The target is the DUF5348 domain-containing protein from Clostridia.

Target sequence: MEYKEGRLGYNRKNDRYGLLVTDLWEIDGFSCGNRLQVEINGEWVDTHMEMDWSTGKGIWYLTGTDLKGSALENKRVRVLRDR

Starting nanobody, numbered sequentially along the chain: QVKLEESGGGSVQTGGSLRLTCAASGRSFTDYNMGWFRQAPGKEREFVSGITSSDGMTGYADSVKGRFTISRDNAKNTVDLQMNSLKPEDTAIYYCAAIDKNNFDFIPEEILYWGQGTQVTVSS

Here is the predicted structure of the unmutated complex.
Amino acid sequence: MEYKEGRLGYNRKNDRYGLLVTDLWEIDGFSCGNRLQVEINGEWVDTHMEMDWSTGKGIWYLTGTDLKGSALENKRVRVLRDR
Amino acid sequence: QVKLEESGGGSVQTGGSLRLTCAASGRSFTDYNMGWFRQAPGKEREFVSGITSSDGMTGYADSVKGRFTISRDNAKNTVDLQMNSLKPEDTAIYYCAAIDKNNFDFIPEEILYWGQGTQVTVSS
């Protein structure tokens, strides 16, 4: 299995967090339910992107983690490469 | 310039169900994330549910989660709100709302278009 590894970055064009690889948008924005891994304390953790919309304002977060909103910025992440 | 028209409102007893429909006319429906708000007498208009254009993401206020389901049909230019297990607290005027497809903030200052509203009354 191969991964595309980079960092999460906020993309102002679509109000989403995307995958930056070498400072270029590999994914310009994740959708809810998109699976990825995030590095926490030196370990890759399975998670997926979700939005908390309960107040009407959309707040992105990674499930099963404490990472939400601006805390997502610059986190190391990786996604499985398409075949 | 998009025009939104709600329908399906009415009166129902506690525990009942209603289905609201918002029909959109005008420019491209797929340019908008769609949502529902409601306003009870003497209260501010509050967010109920939203659905995105491109990936069909849905969100719900905590007070309706598990009871209400939002859906959209881009071929018919409609957004529906299925309301189950209705309570007297759900009594309100329900409004359809549209925001830009790249905006996820269903707050009044971001709403581009409002419907005129449809009354939902839930009796004991």

Every structure here is modelled, and every verdict on binding comes from a computed score for the interface, not from a measurement.

The first mutant carries K101P + N102G, two neighbouring edits in CDR3. In the starting design K101 has no steady contact with the target, while N102 rests against the target's N14. In terms of binding the target, K101P + N102G presumably makes the binder inferior to the starting design, so neither edit is kept. P101 still finds no steady partner, and G102 only grazes N14 and D15. Glycine has no side chain to replace the asparagine's, which probably costs contact here, though the proline may also play a part.

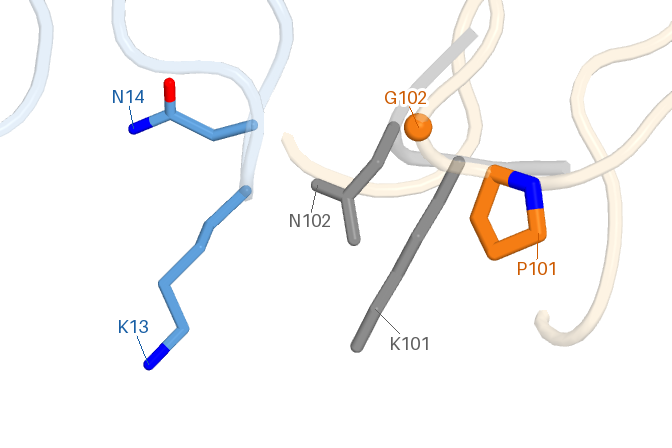
Edits K101P and N102G near target residues K13 and N14, with the old side chains in gray, the new ones in orange and the target in blue. Only one of the repeated predictions is pictured each time, with dashes for its possible hydrogen bonds; the text goes by what most predictions agree on, which may be fewer bonds.

The next mutant returns to the starting design and makes F106Y, also in CDR3. F106 lies against the target's W53 and G56, and its backbone hydrogen-bonds with the backbone of G56. Following F106Y, this binder is predicted to bind the target more weakly, and the edit is dropped. Y106 keeps all of those contacts, but the neighbouring D105 loses its salt bridge with the target's K57. The added hydroxyl may simply be a poor match for an apolar spot beside W53.

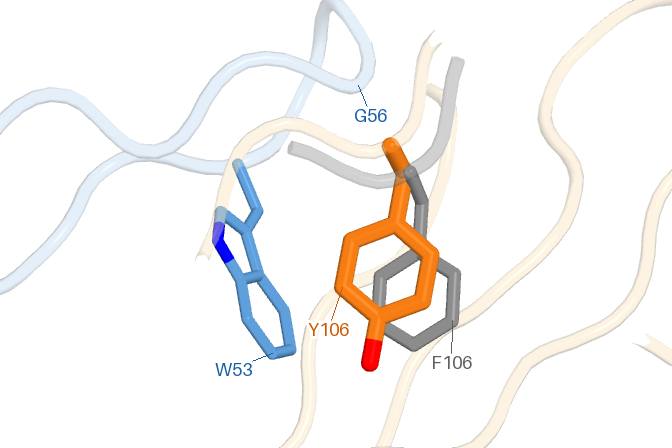
Edit F106Y beside target residues W53 and G56.

G50Y + F104Y pairs an edit in CDR2 with one in CDR3. G50 only brushes the target's W53. F104 is far more engaged: it sits against D15, R16, M51, W53 and W60, and its backbone hydrogen-bonds to W53 and to the backbone of G58. G50Y + F104Y in the binder is expected to lower affinity for the target by a wide margin, and the starting design stands. The prediction settles on no dependable placement, so there are no new contacts to read. One plausible cause is the bulk of a tyrosine where glycine had no side chain, but the pair cannot be separated.

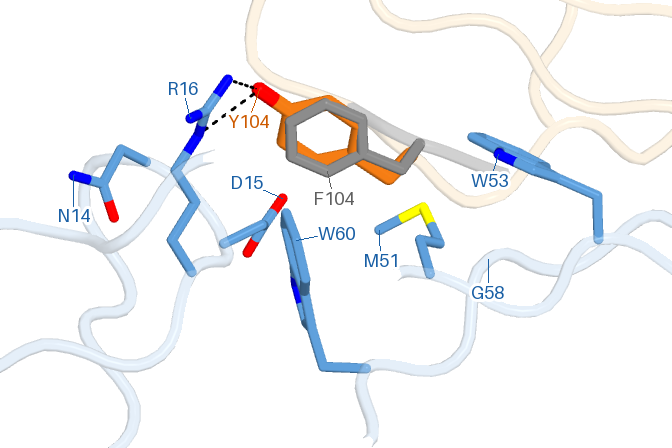
Edit F104Y among target residues N14, D15, R16, M51, W53, G58 and W60.

F104H changes the same CDR3 position by itself, starting again from the contacts just described. In terms of binding the target, F104H presumably makes the binder superior to the starting design, and it becomes the best design so far. H104 hydrogen-bonds to the target's D15 and keeps both backbone links, to W53 and G58. It still touches D15, M51 and W53 but gives up R16 and W60. Elsewhere, I107 gains contact with K57. A likely reason is that histidine offers an aromatic ring and a polar group that suits the acidic D15.

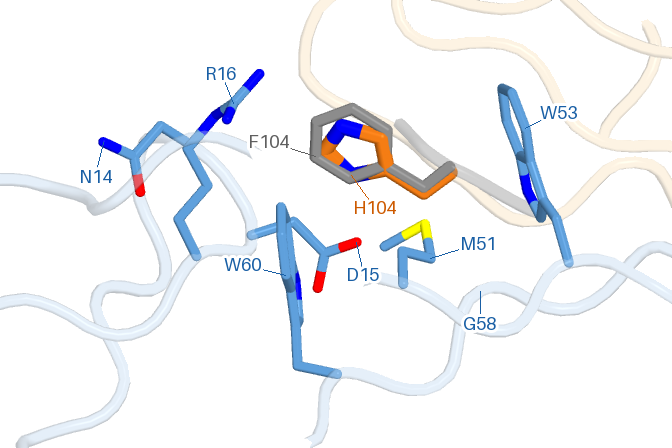
Edit F104H among target residues N14, D15, R16, M51, W53, G58 and W60.

With H104 in place, the next mutant adds T52V + F106W. T52, in CDR2, touches the target's W53, and F106 in CDR3 still covers W53 and G56 while pairing with G56 through its backbone. Following T52V + F106W, this binder is predicted to bind the target more weakly, so both edits are left behind. V52 and W106 retain their predecessors' contacts, and M57 even picks up W53, but D105 loses its salt bridge with K57. The larger tryptophan may disturb its neighbour, though T52V could share the blame.

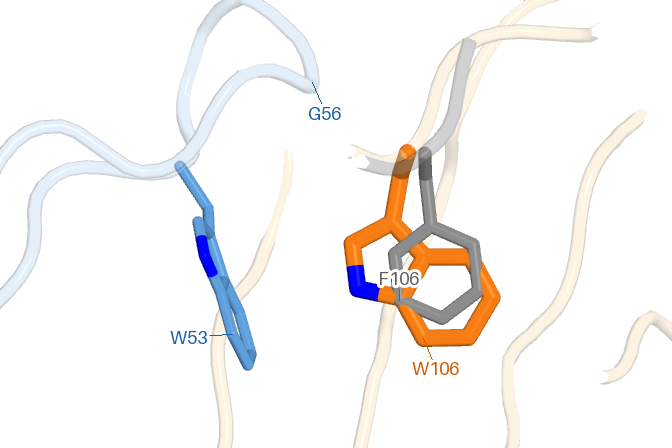
Edit F106W beside target residues W53 and G56.

N102H is a single edit in CDR3. In the best design so far, N102 reaches both K13 and N14 of the target. N102H in the binder is expected to lower affinity for the target, and N102 stays. H102 still rests on N14 but no longer on K13, while M57 gains contact with W53. Those changes are small, and they do not fully explain the result.

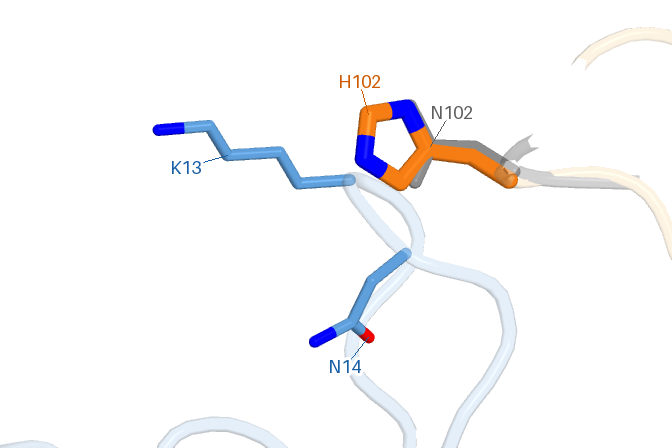
Edit N102H beside target residues K13 and N14.

T52A + D55N + D105L spans both loops. T52 touches the target's W53. D55, in CDR2, forms a salt bridge with R16 and a hydrogen bond to S31. D105, in CDR3, lies along K57 with a salt bridge to it, and its side chain hydrogen-bonds to the backbone of G58. In terms of binding the target, T52A + D55N + D105L presumably makes the binder far inferior to the best design so far, which is unchanged. No trustworthy pose emerges. Together the edits strip out charge and hydrogen-bonding capacity that served R16, K57 and G58, a probable but unisolated cause.

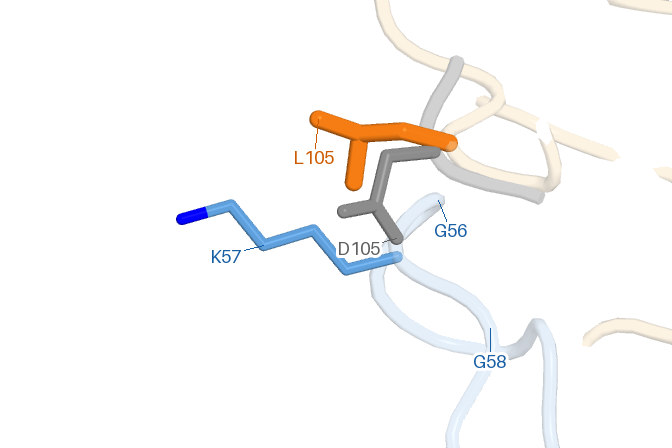
Edit D105L beside target residues G56, K57 and G58.

G50N + M57Y places two edits in CDR2. G50 grazes the target's W53, and M57 nestles against C32, M51 and W60. Following G50N + M57Y, this binder is predicted to bind the target much more weakly, and the edits are not carried on. N50 now sits against W53, and Y57 touches C32 and W53 and hydrogen-bonds to the target's E50. In exchange, M57's contacts with M51 and W60 disappear, H104 and F106 both come off W53, and N102 leaves K13. The added bulk in CDR2 probably displaces CDR3 from W53, whichever edit is responsible.

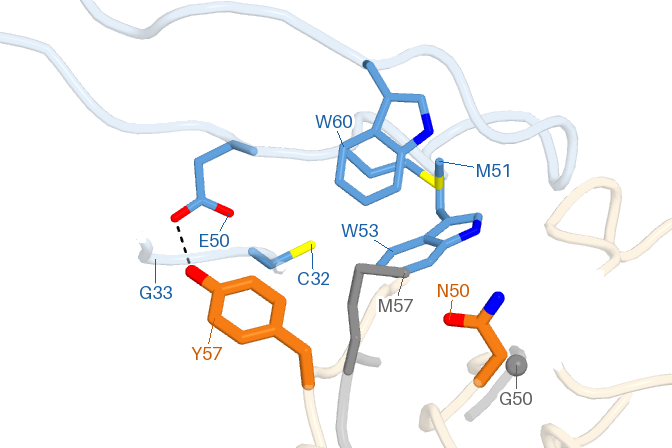
Edits G50N and M57Y near target residues C32, G33, E50, M51, W53 and W60.

T52L + N102E combines CDR2 and CDR3. T52 touches the target's W53, and N102 touches K13 and N14. T52L + N102E in the binder is expected to lower affinity for the target considerably, so the best design so far keeps its place. L52 holds on to W53 and E102 to N14, but K13 is lost. M57 trades W60 for W53, and S54 gains a hydrogen bond to R16. The more telling change is at D55, which loses both its salt bridge with R16 and its hydrogen bond to S31. Losing that charge pairing likely hurts, but the contacts do not say which edit causes it.

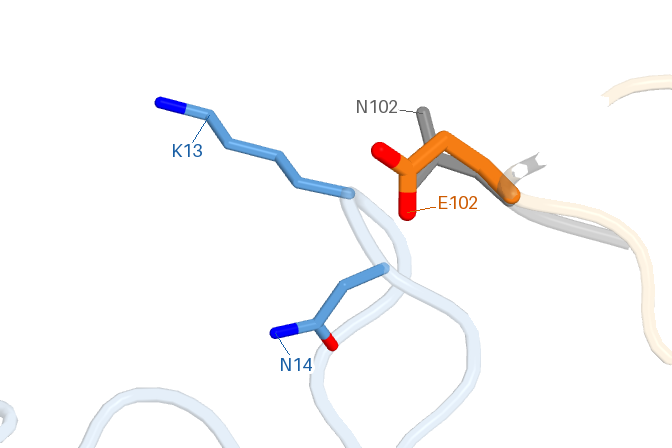
Edit N102E beside target residues K13 and N14.

D105Q + F106L alters two adjacent CDR3 residues. D105 has its salt bridge with the target's K57 and its side-chain hydrogen bond to the backbone of G58; F106 covers W53 and G56 and pairs with the backbone of G56. In terms of binding the target, D105Q + F106L presumably makes the binder superior to the best design so far, and both edits are carried forward. Q105 gives up the salt bridge but still lies on K57, keeps the bond to G58 and adds one to D15. L106 preserves every contact of F106. F47, in the framework, gains S54 and T55, and M57 swaps W60 for W53, while D55 loses S31 and N102 loses K13. A neutral side chain beside the acidic D15 is a plausible advantage, though the share owed to L106 is unknown.

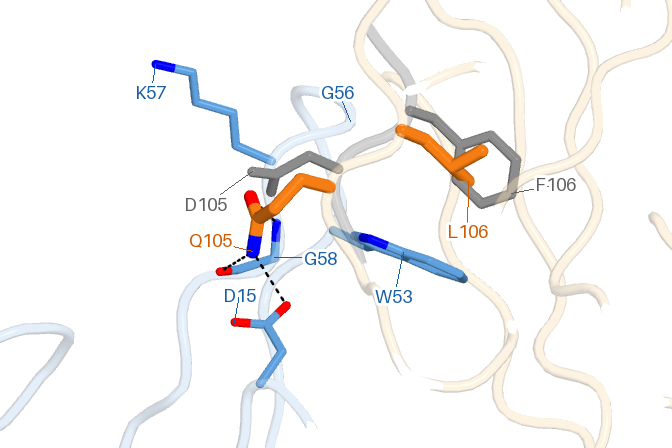
Edits D105Q and F106L near target residues D15, W53, G56, K57 and G58.

M57F + Q105Y + L106Q builds on that design. M57 touches the target's C32, M51 and W53. Q105 bonds to D15 and to the backbone of G58 while lying on K57, and L106 covers W53 and G56 with its backbone paired to G56. Following M57F + Q105Y + L106Q, this binder is predicted to bind the target far more weakly, and all three edits are discarded. The new interface cannot be read with any confidence. Q106 would put a polar side chain where an apolar one met W53, which is one possible fault among three edits.

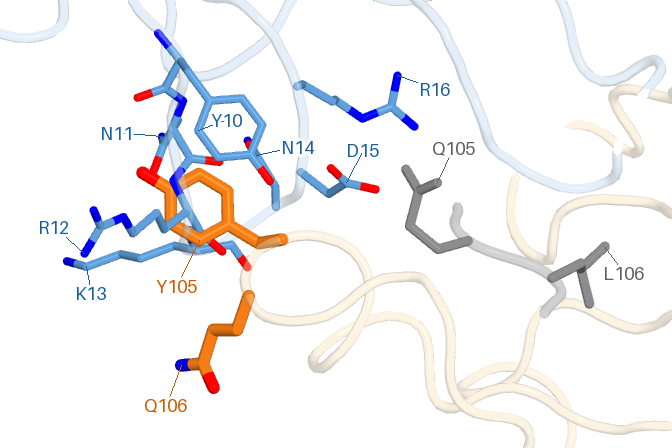
Edits Q105Y and L106Q, laid onto the earlier design's pose, near target residues Y10, N11, R12, K13, N14, D15 and R16.

H104F puts the starting residue back at position 104, now alongside Q105 and L106. H104's side chain hydrogen-bonds to the target's D15, including its backbone, and lies against D15, R16 and M51. Its own backbone bonds to D15, W53 and G58. H104F in the binder is expected to leave affinity for the target intact, and the best design so far retains H104. F104 keeps the backbone bonds, loses those made by the side chain, and adds contact with W53 and W60. More aromatic contact may roughly offset the lost polar bonds.

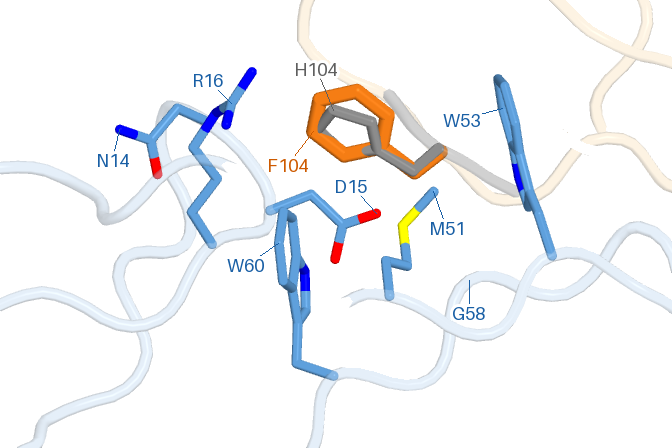
Edit H104F among target residues N14, D15, R16, M51, W53, G58 and W60.

T52S + S54D + H104F joins that same CDR3 edit to two in CDR2. T52 touches the target's W53, S54 merely grazes R16, and H104 makes the contacts just given. In terms of binding the target, T52S + S54D + H104F presumably makes the binder superior to the best design so far, and all three edits are carried forward. S52 still touches W53, D54 still only skims R16, and F104 again reaches W53 and W60. D55 recovers its hydrogen bond to S31, and M57 returns from W53 to W60. Since H104F alone changes little, the gain probably depends on the CDR2 pair; an extra negative charge near R16 could help, but S54D is never tested apart from T52S.

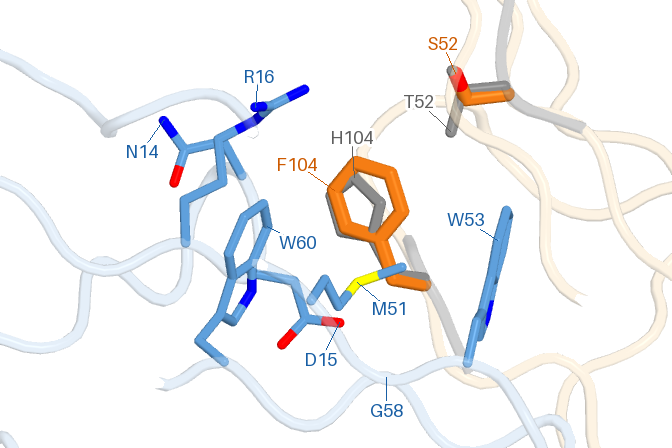
Edits T52S and H104F among target residues N14, D15, R16, M51, W53, G58 and W60.

G50N + I51S edits two adjacent CDR2 residues, each of which makes only marginal contact with the target's W53. Following G50N + I51S, this binder is predicted to bind the target much more weakly, and the best design so far remains in place. The modelled complex is too uncertain to give contacts. Asparagine adds a side chain where there was none, which may crowd the loop against the target, but I51S could matter as much.

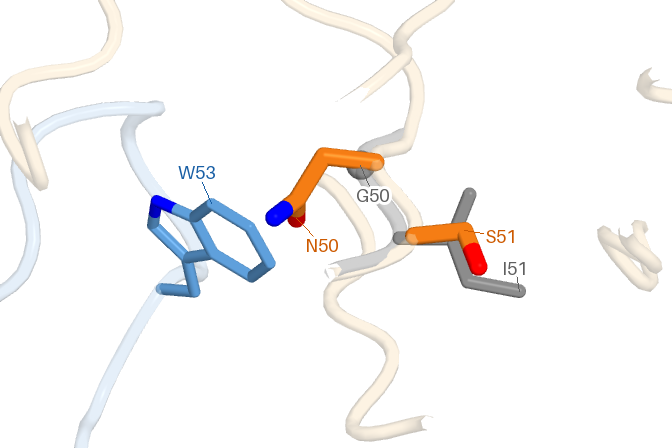
Edits G50N and I51S, laid onto the earlier design's pose, near target residue W53.

G50M + G59L replaces two CDR2 glycines, both at the margin of the target's W53. G50M + G59L in the binder is expected to lower affinity for the target sharply, and both glycines are retained. Again no reliable arrangement of the two proteins is found. Two sizeable side chains in place of none probably interfere with close approach, though either might be enough.

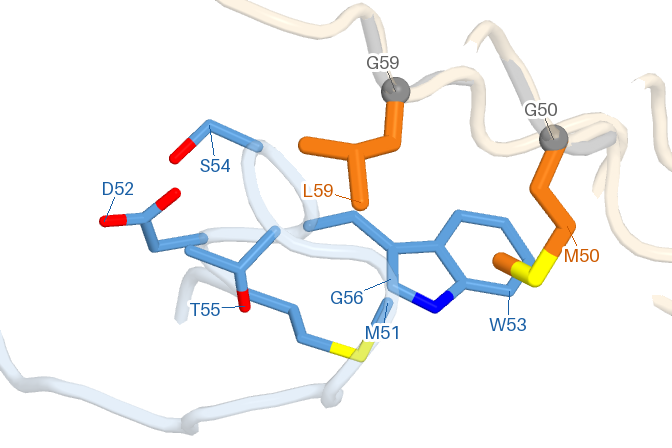
Edits G50M and G59L, laid onto the earlier design's pose, near target residues M51, D52, W53, S54, T55 and G56.

G50R + G59D changes the same two glycines, with the same slight contact with W53, to charged residues. In terms of binding the target, G50R + G59D presumably makes the binder far inferior to the best design so far, so neither edit survives. The pose is once more unresolved. Both edits bring bulk and charge close to an aromatic target residue, an unpromising match, but their effects stay entangled.

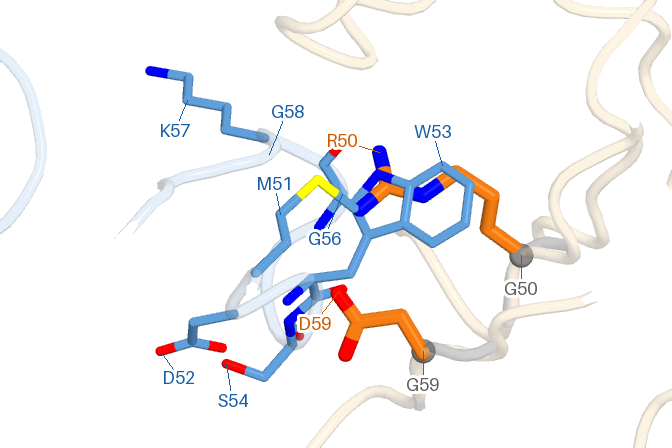
Edits G50R and G59D, laid onto the earlier design's pose, near target residues M51, D52, W53, S54, G56, K57 and G58.

I51L + D55Y makes two further edits in CDR2. I51 skims the target's W53, whereas D55 holds the salt bridge with R16 and the hydrogen bond to S31. Following I51L + D55Y, this binder is predicted to bind the target more weakly, and D55 and I51 both stay. L51 behaves much as I51 did. Y55 lies against S31 but has neither of the aspartate's polar links. Tyrosine carries no negative charge to pair with R16, which is the likeliest explanation.

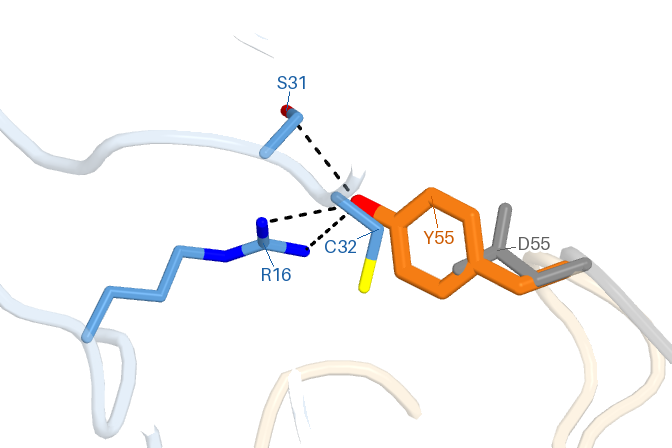
Edit D55Y near target residues R16, S31 and C32, with the old binder laid onto the new pose.

G50Y + D54E + N102E covers CDR2 and CDR3. G50 grazes the target's W53, D54 skims R16, and N102 rests on N14. G50Y + D54E + N102E in the binder is expected to lower affinity for the target severely, and none of the edits is adopted. No contact can be assigned to the new residues with confidence. D54E preserves the charge, so the bulk of Y50 or the new charge at E102 is the more natural suspect, without a way to choose between them.

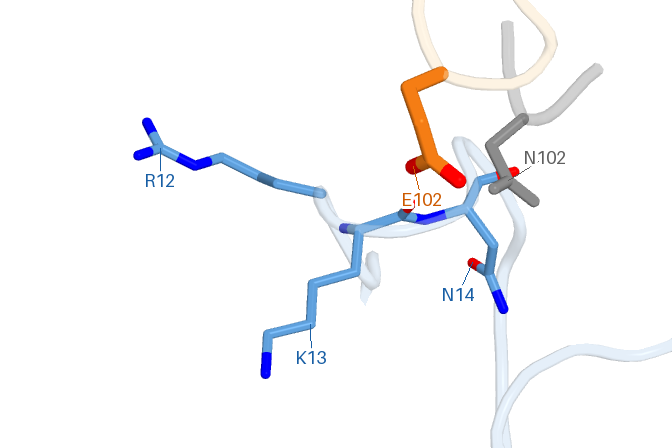
Edit N102E, laid onto the earlier design's pose, near target residues R12, K13 and N14.

S52F + G59A + F104M touches both loops. S52 sits against the target's W53 and G59 barely reaches it. F104 lies among D15, R16, M51, W53 and W60, with backbone bonds to D15, W53 and G58. In terms of binding the target, S52F + G59A + F104M presumably makes the binder much inferior to the best design so far, which keeps its original residues. F52 and A59 both rest on W53, but M104 loses W53 and its backbone bonds to W53 and G58. F47 also lets go of S54 and T55, and M57 of M51. Methionine lacks the aromatic ring of F104, which may weaken the centre of the interface, although the other two edits could contribute.

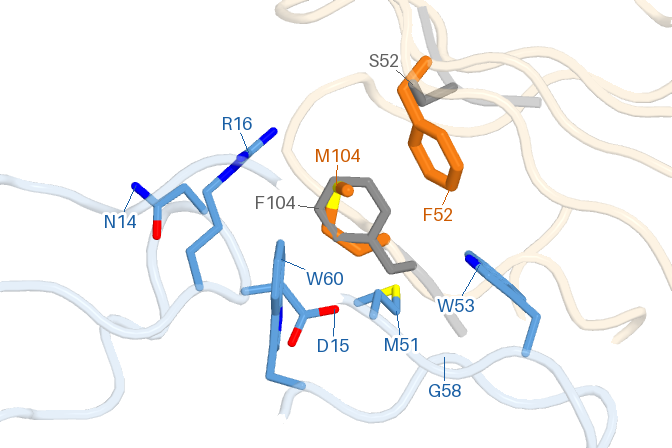
Edits S52F and F104M among target residues N14, D15, R16, M51, W53, G58 and W60.

The overall best is therefore the mutant that brought in T52S + S54D + H104F on top of D105Q + F106L. Compared with the starting design it differs by T52S, S54D, D105Q and F106L, with F104 back in its original state, and it is predicted to bind far more strongly.

Final sequence: QVKLEESGGGSVQTGGSLRLTCAASGRSFTDYNMGWFRQAPGKEREFVSGISSDDGMTGYADSVKGRFTISRDNAKNTVDLQMNSLKPEDTAIYYCAAIDKNNFQLIPEEILYWGQGTQVTVSS

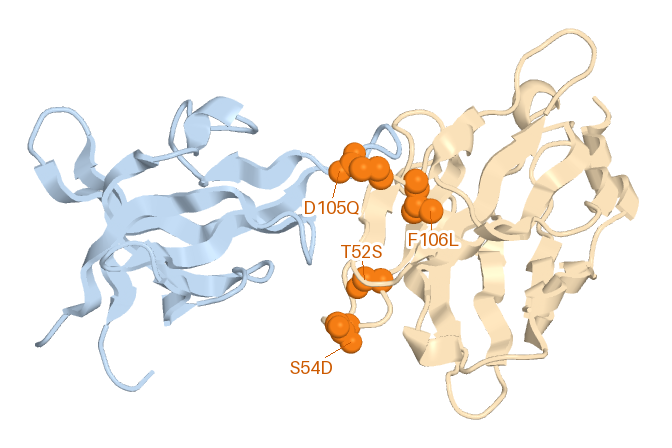
The whole final complex, with the target in pale blue, the binder in pale orange and the side chains that differ from the start as orange spheres.

What the predictions favor is a binder whose CDR3 covers the target's M51, W53 and W60 while answering the charges around them. Position 104 is the centre: phenylalanine and histidine both serve, one through broader contact and the other through polar bonds to D15. Tyrosine and methionine do badly there, but only alongside other edits. Position 106 wants an apolar side chain against W53 and G56. Leucine arrives with a gain shared with D105Q, tyrosine alone is worse, and tryptophan and glutamine appear only in losing combinations. At 105, glutamine looks well suited to D15, K57 and the backbone of G58, whereas leucine and tyrosine fail in company. N102 is best left alone beside N14, since even histidine by itself costs predicted affinity.

In CDR2, D55 should keep its negative charge for R16; both replacements lose, though never alone. Aspartate at 54 may help near the same arginine. Position 52 seems to prefer a small hydroxyl-bearing residue, serine or threonine, against W53, and M57 is worth keeping for C32, M51 and W60. F47 and I107 add useful contact at the edges and are never edited.

The clearest thing to avoid is filling G50: asparagine, methionine, arginine and tyrosine all accompany large predicted losses, always with a second edit present. G59 calls for similar caution on thinner evidence. Polar or oversized side chains facing W53 from position 106, and the loss of D55's charge opposite R16, are the other changes the predictions advise against.